# Shaping a nanobody against a PadR family protein

A phenylalanine near the end of the target's chain offers a broad aromatic ring, and the starting nanobody gathers both loop and framework side chains around it. The target is a transcription regulator PadR N-terminal domain-containing protein from an Acidobacteriota bacterium.

Target sequence: MCKIERVPAPHRIPTLPPKEALILDLLVREPALYGLQLVAASKGRLKRGTVYVTLGRMEEKGYISSRLEDAPPEAGGLPRRIYEPTAFGRRVLDAWTHVARRLSPEFAR

Starting nanobody: QLQLVESGGGLVQAGGSMRLSCAASRNTDFNLVGWHRQAPGKQRELVAKILLSTPDYADSVKGRFTISRDNTKNTVYLQMNSLKVEDTAVYYCAALDPQPLYVYWGQGTQVTVSS

Residues are numbered sequentially along each chain, not by an antibody scheme. That ring is the target's Phe107, flanked by Glu106 and Arg109. Elsewhere, the binder's CDR1 meets target Pro18, Lys19 and Arg45, while CDR2 reaches Asp25 and Arg29. All structures and outcomes here are computed predictions, plausible but untested by experiment. Each round mutates the parent, meaning the best binder design so far.

1. Q99N, P100G and Y102W would impair recognition of the target. True? True, the prediction is worse. None of these CDR3 positions has a steady target contact in the parent, and the variant cannot be placed reliably, so contacts do not explain the loss. Trading proline for glycine may loosen the loop.

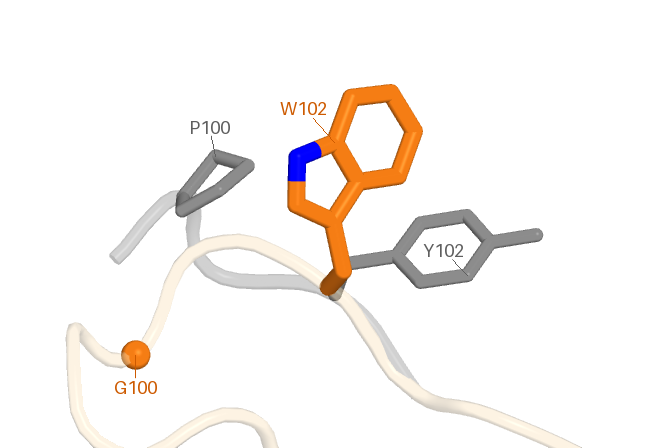
Y102W and P100G on the parent's pose, with old side chains gray, new ones orange and target residues blue, though none is near enough to draw here. Here and below, any dashes link polar atoms that lie close in one sampled model; some don't hold up in repeat predictions, and the text doesn't count them.

2. Does N31T make this a weaker binder? Yes, it is predicted to be weaker. In CDR1, Asn31 rests on target Pro18 and hydrogen bonds to its backbone and to Arg45. The variant has no dependable pose, but threonine's shorter, branched side chain may be unable to reach both partners.

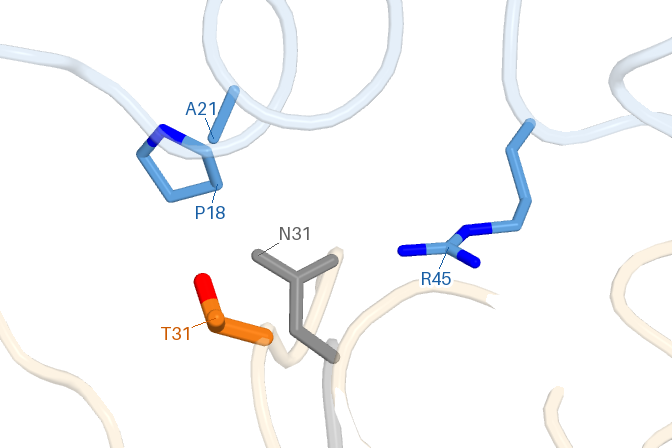
N31T with target Pro18, Ala21 and Arg45.

3. Are L52R, D56Q and L101Y a gain or a loss for binding? A predicted loss. In the parent, Leu52 lies against target Ala21 and Asp25, Asp56 forms a salt bridge with Arg109, and Leu101 meets Leu103. Glutamine cannot keep that charge pairing, but with no trustworthy pose, the blame stays shared.

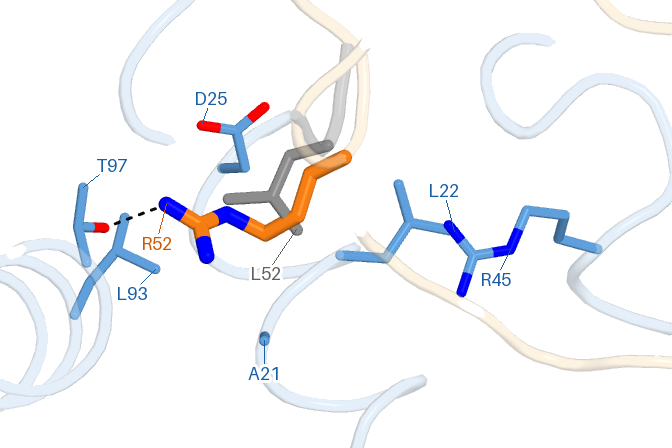
L52R with target Ala21, Leu22, Asp25 and Arg45.

4. N31F would impair recognition. True? Not true; predicted recognition improves. Binder residue 31 gives up its hydrogen bonds and sets a ring against target Leu16, Pro18, Ala21 and Trp96. This nonpolar patch seems to reward a large hydrophobic group more than an amide. The binder's Pro98 also gains contact with Trp96. The variant becomes the parent.

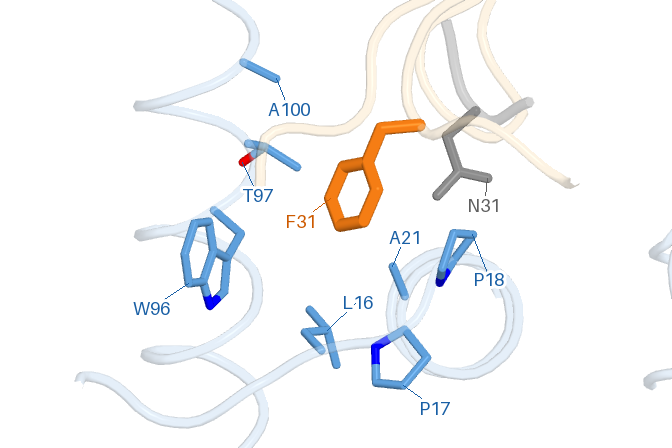
N31F with target Leu16, Pro18, Ala21 and Trp96.

5. Do T54S, P55T and V103T weaken the binder? No, it is predicted to be stronger. In CDR3, Val103 only grazes the target, whereas Thr103 sits against Glu106 and hydrogen bonds to it. In CDR2, position 54 loses its hydrogen bond to target Arg29, and position 55 still has no steady partner. A hydroxyl beside the glutamate is a plausible, though unisolated, cause. All three mutations carry forward.

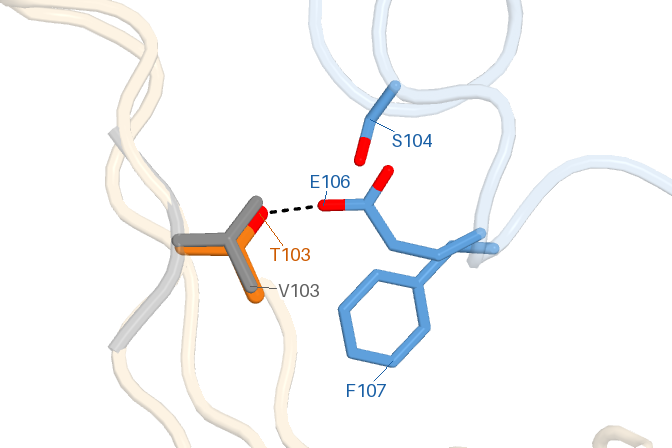
V103T with target Ser104, Glu106 and Phe107.

6. Would you call G34A, L52N and T103I a gain or a loss? A large predicted loss, with no reliable pose. Isoleucine lacks the hydroxyl that bonds to target Glu106, and asparagine puts a polar group where Leu52 covers target Ala21. Alanine also adds bulk at Gly34, which skims target Phe107. Any of these could matter.

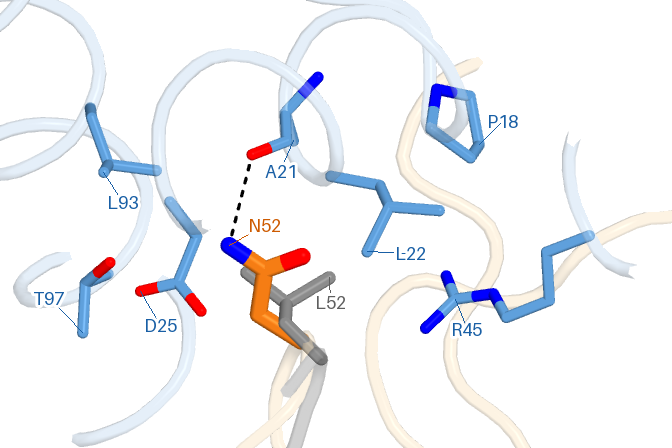
L52N with target Ala21, Leu22, Asp25 and Arg45.

7. G34P, L52N and S54K would impair recognition. True? True, and severely so in the prediction, which finds no convincing pose. Leu52 is again replaced, proline may distort the binder's backbone at 34, and lysine brings positive charge near target Arg29 as well as Asp25. Their effects cannot be separated.

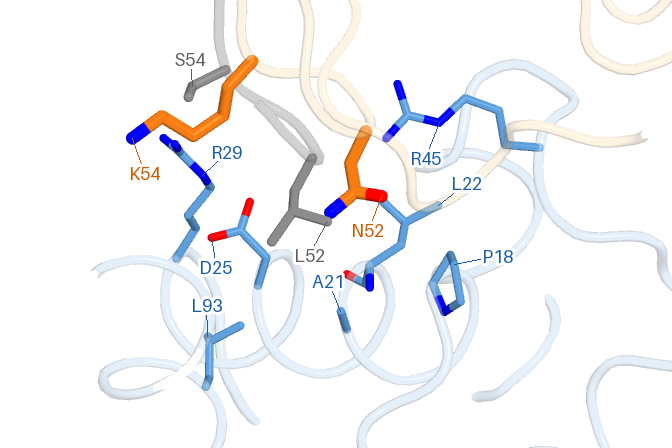
L52N and S54K on the parent's pose, with target Ala21, Asp25, Arg29 and Arg45.

8. Does F31V make a weaker binder? Yes, far weaker by prediction. Valine keeps contact with target Pro18 and Trp96 but misses Leu16 and Ala21, and the binder's Leu32 and Leu96 both lose target Ala100. Being hydrophobic is apparently not enough here: the side chain also needs the size to span the patch.

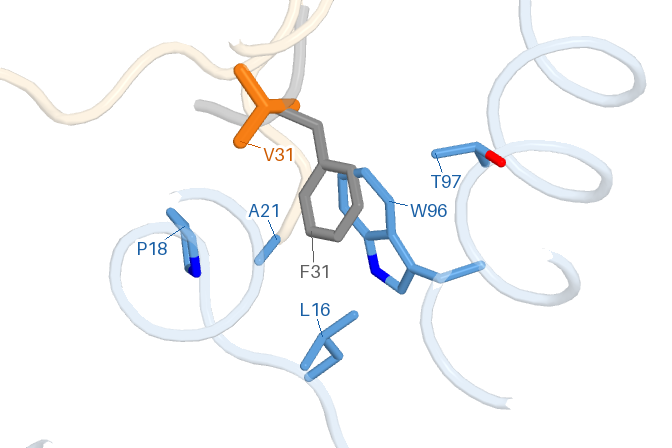
F31V with target Leu16, Pro18, Ala21 and Trp96.

9. Is P98I a gain or a loss for binding? Seemingly neither; the prediction is a wash. In CDR3, Pro98 touches target Trp96, Val99 and Ala100, while isoleucine keeps only Trp96. The binder's Phe31 meanwhile trades Pro18 and Trp96 for Thr97 and Ala100. These exchanges may cancel, and the parent stays.

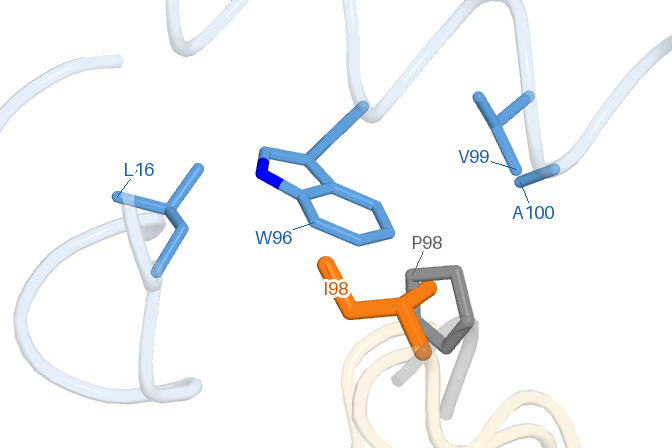
P98I with target Leu16, Trp96, Val99 and Ala100.

10. F31N, Q99E and T103V would impair recognition. True? True, predicted recognition falls sharply. Asn31 recovers its hydrogen bonds but gives up target Leu16 and Ala21. Glu99 loses the glutamine's hold on target Leu16 and Trp96, and Val103 loses the hydrogen bond to Glu106. The result fits rounds 4 and 5, though it isolates no mutation.

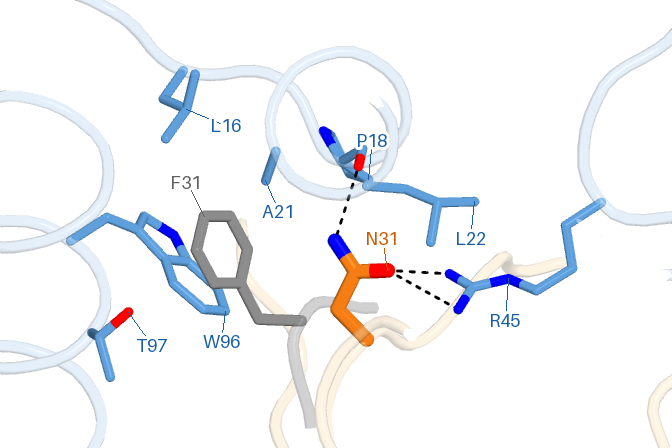
F31N with target Leu16, Pro18, Ala21, Arg45 and Trp96.

11. Does P100L weaken the binder? Yes, modelled binding is weaker. Neither side chain makes steady contact with the target, so the effect is probably indirect. Proline may hold CDR3 in shape: without it, the binder's Leu96 loses target Phe107 and its Pro98 loses Val99.

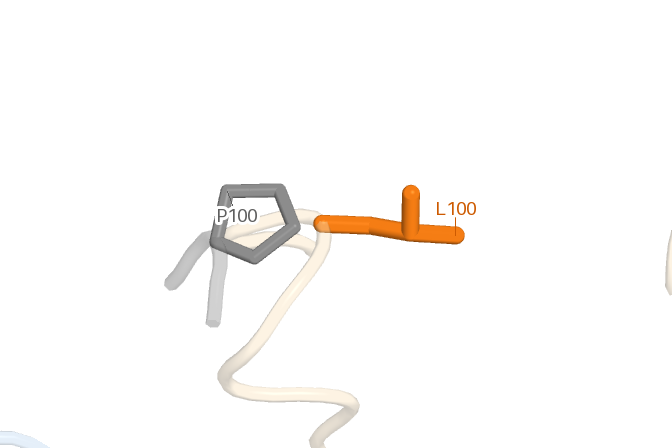
P100L, with no target residue near enough to draw.

12. Do I50T, L52V and L96H add up to a gain or a loss? A heavy predicted loss, and the pose is uncertain. The parent's Ile50 only brushes target Arg45, but Leu52 covers Ala21 and Asp25, and Leu96 lies against Ala100 and Phe107. Shortening one leucine and making the other polar could spoil that fit.

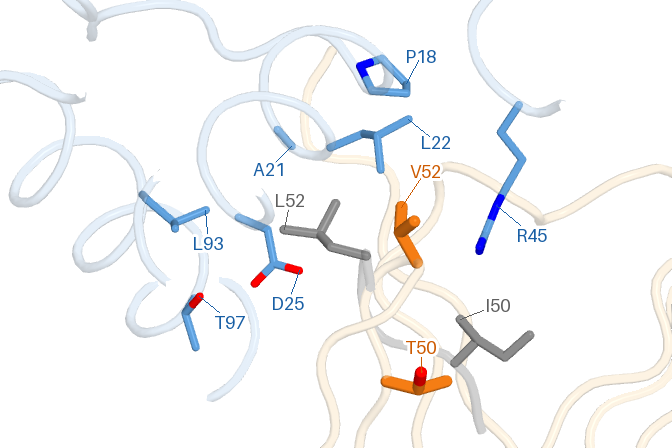
L52V and I50T with target Ala21, Asp25 and Arg45.

13. A94K, P98I and Y102R would impair recognition. True? Not true; it is predicted to improve. In CDR3, Ala94 touches only target Phe107, while lysine keeps that contact and adds a salt bridge to Glu106. Ile98 meets target Leu16 and Trp96, and position 102 still has no steady partner. Since P98I alone is neutral, the salt bridge is the likeliest explanation, although Arg102 or the combination may contribute. All three enter the parent.

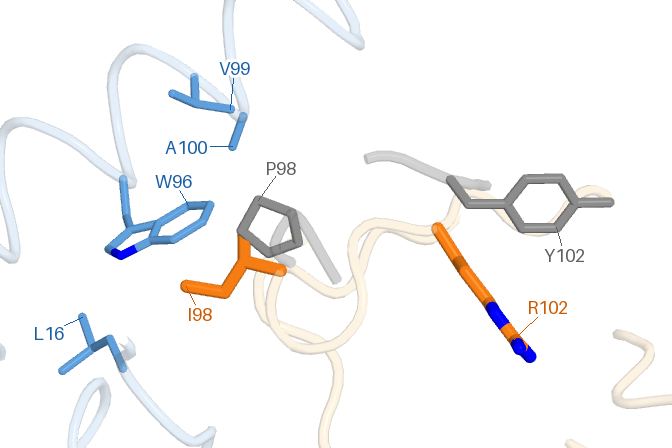
P98I and Y102R with target Leu16, Trp96, Val99 and Ala100.

14. Do L32F, V33L and L101Y make a weaker binder? Yes, a much weaker one in the model. Phe32 still meets target Phe107, while position 33 loses its faint contact there. Tyr101 gives up target Val99 but hydrogen bonds to Ser104 and the Leu103 backbone. Meanwhile the framework's His36 and Leu46 come away from Phe107, suggesting that the added bulk disturbs the fit around that ring.

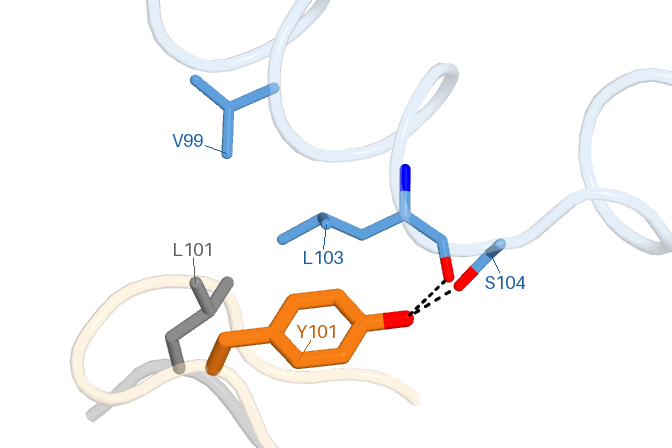
L101Y with target Val99, Leu103 and Ser104.

15. Is the variant with F31Y, L32Y and S53P a gain or a loss? A large predicted loss. Pro53 forfeits the serine's hydrogen bonds to target Asp25 and Arg29. Tyr31 bonds to the target's Leu16 backbone but leaves Trp96, and residue 32 moves from Phe107 to Ser104 and Pro105. The whole binder shifts, and its His36 loses Glu106 and Phe107, so no single cause stands out.

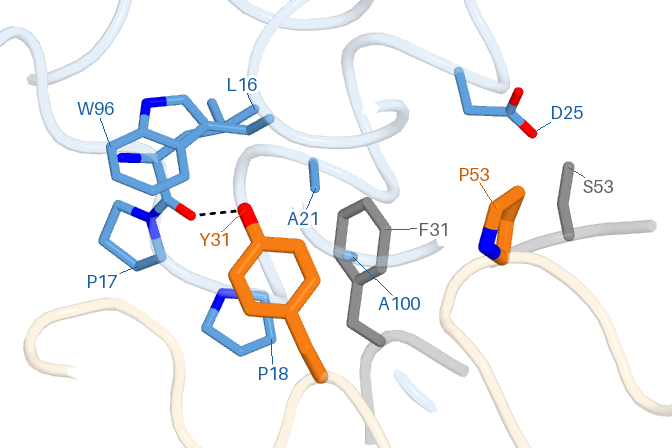
F31Y and S53P with target Leu16, Pro18, Ala21, Asp25 and Trp96.

16. K94A, I98P and Q99G would impair recognition. True? True, the computed result is far worse. Ala94 loses the salt bridge to target Glu106, Pro98 meets Pro18 in place of Leu16 and Trp96, and Gly99 loses Thr15 and Leu16. The binder's Thr103 regains a hydrogen bond to Glu106, apparently too little to compensate.

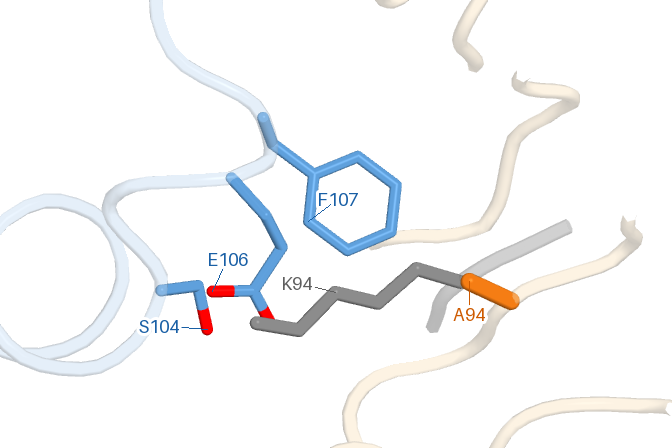
K94A with target Ser104, Glu106 and Phe107.

17. Does L32K weaken the binder? Yes, predicted binding is far weaker. In CDR1, Leu32 presses against target Phe107, and the lysine variant has no credible pose. Burying a charge beside the ring is probably costly. Lysine may suit position 94 because its tip can reach target Glu106 from there.

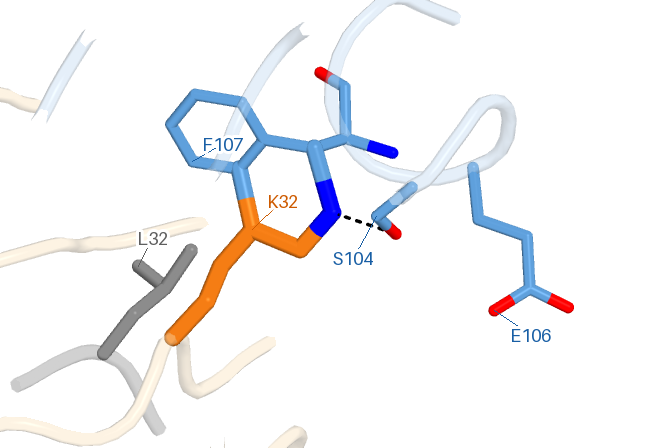
L32K with target Ser104, Glu106 and Phe107.

18. Would you expect a gain or a loss from V33A, I98P and Q99G? The prediction is a large loss, without a settled pose. The parent's Val33 hardly reaches target Phe107, while Ile98 and Gln99 together cover Thr15, Leu16 and Trp96. Lys94 is retained this time, hinting that the loop mutations also matter in round 16, though V33A clouds the comparison.

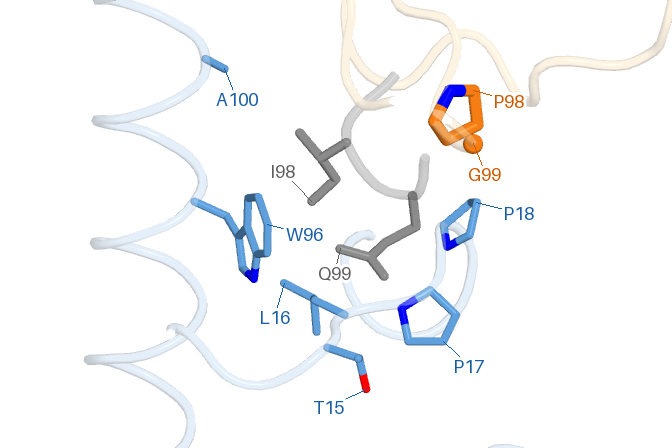
Q99G and I98P on the parent's pose, with target Thr15, Leu16, Pro18 and Trp96.

19. D29Y, S53R and K94M would impair recognition. True? True, by a wide predicted margin, and the variant cannot be placed with confidence. Tyrosine and methionine cannot keep the salt bridges to target Lys19 and Glu106. Arginine replaces a small serine bonded to target Asp25 and Arg29, where it may be both crowded and repelled by Arg29.

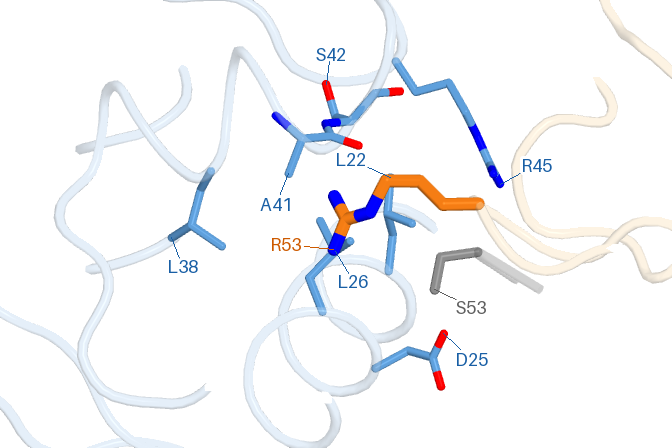
S53R on the parent's pose, with target Leu22, Asp25, Leu26 and Arg45.

The best design is the one from round 13, carrying N31F, T54S, P55T, A94K, P98I, Y102R and V103T. It is predicted to be far better than the start, with moderate confidence in its modelled interface.

Final nanobody: QLQLVESGGGLVQAGGSMRLSCAASRNTDFFLVGWHRQAPGKQRELVAKILLSSTDYADSVKGRFTISRDNTKNTVYLQMNSLKVEDTAVYYCKALDIQPLRTYWGQGTQVTVSS

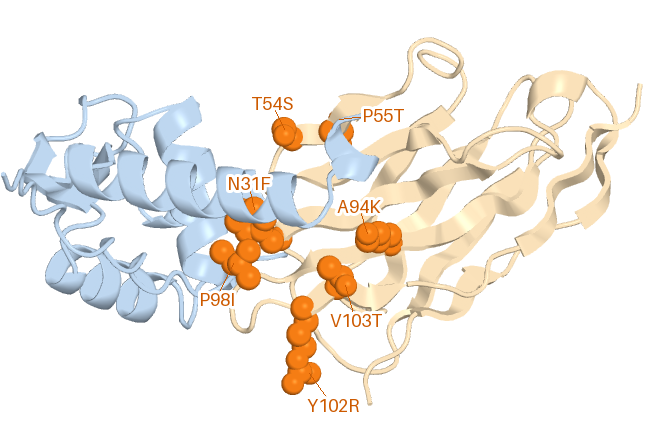
The final complex, with the target pale blue, the binder pale orange and side chains that differ from the start as orange spheres.

What does this target want from a binder? The predictions favor a large nonpolar ring at binder position 31, against target Ala21 and Trp96. This is the best isolated lesson, since phenylalanine beats both asparagine and valine in direct comparisons. Around target Phe107, they favor the binder's Leu32, His36, Leu46 and Lys49, with Lys94 reaching the charge on Glu106.

On evidence from combined mutations, the predictions also favor a leucine at binder position 52, a small hydrogen bonding residue at 53 for target Asp25 and Arg29, an acid at 29 for target Lys19, and Ile98 and Gln99 over target Leu16. They disfavor small side chains at 31, lysine at 32 and, more tentatively, extra bulk around target Phe107 or glycine at the tip of CDR3. They also favor keeping the binder's Pro100, which seems to support the interface without being part of it.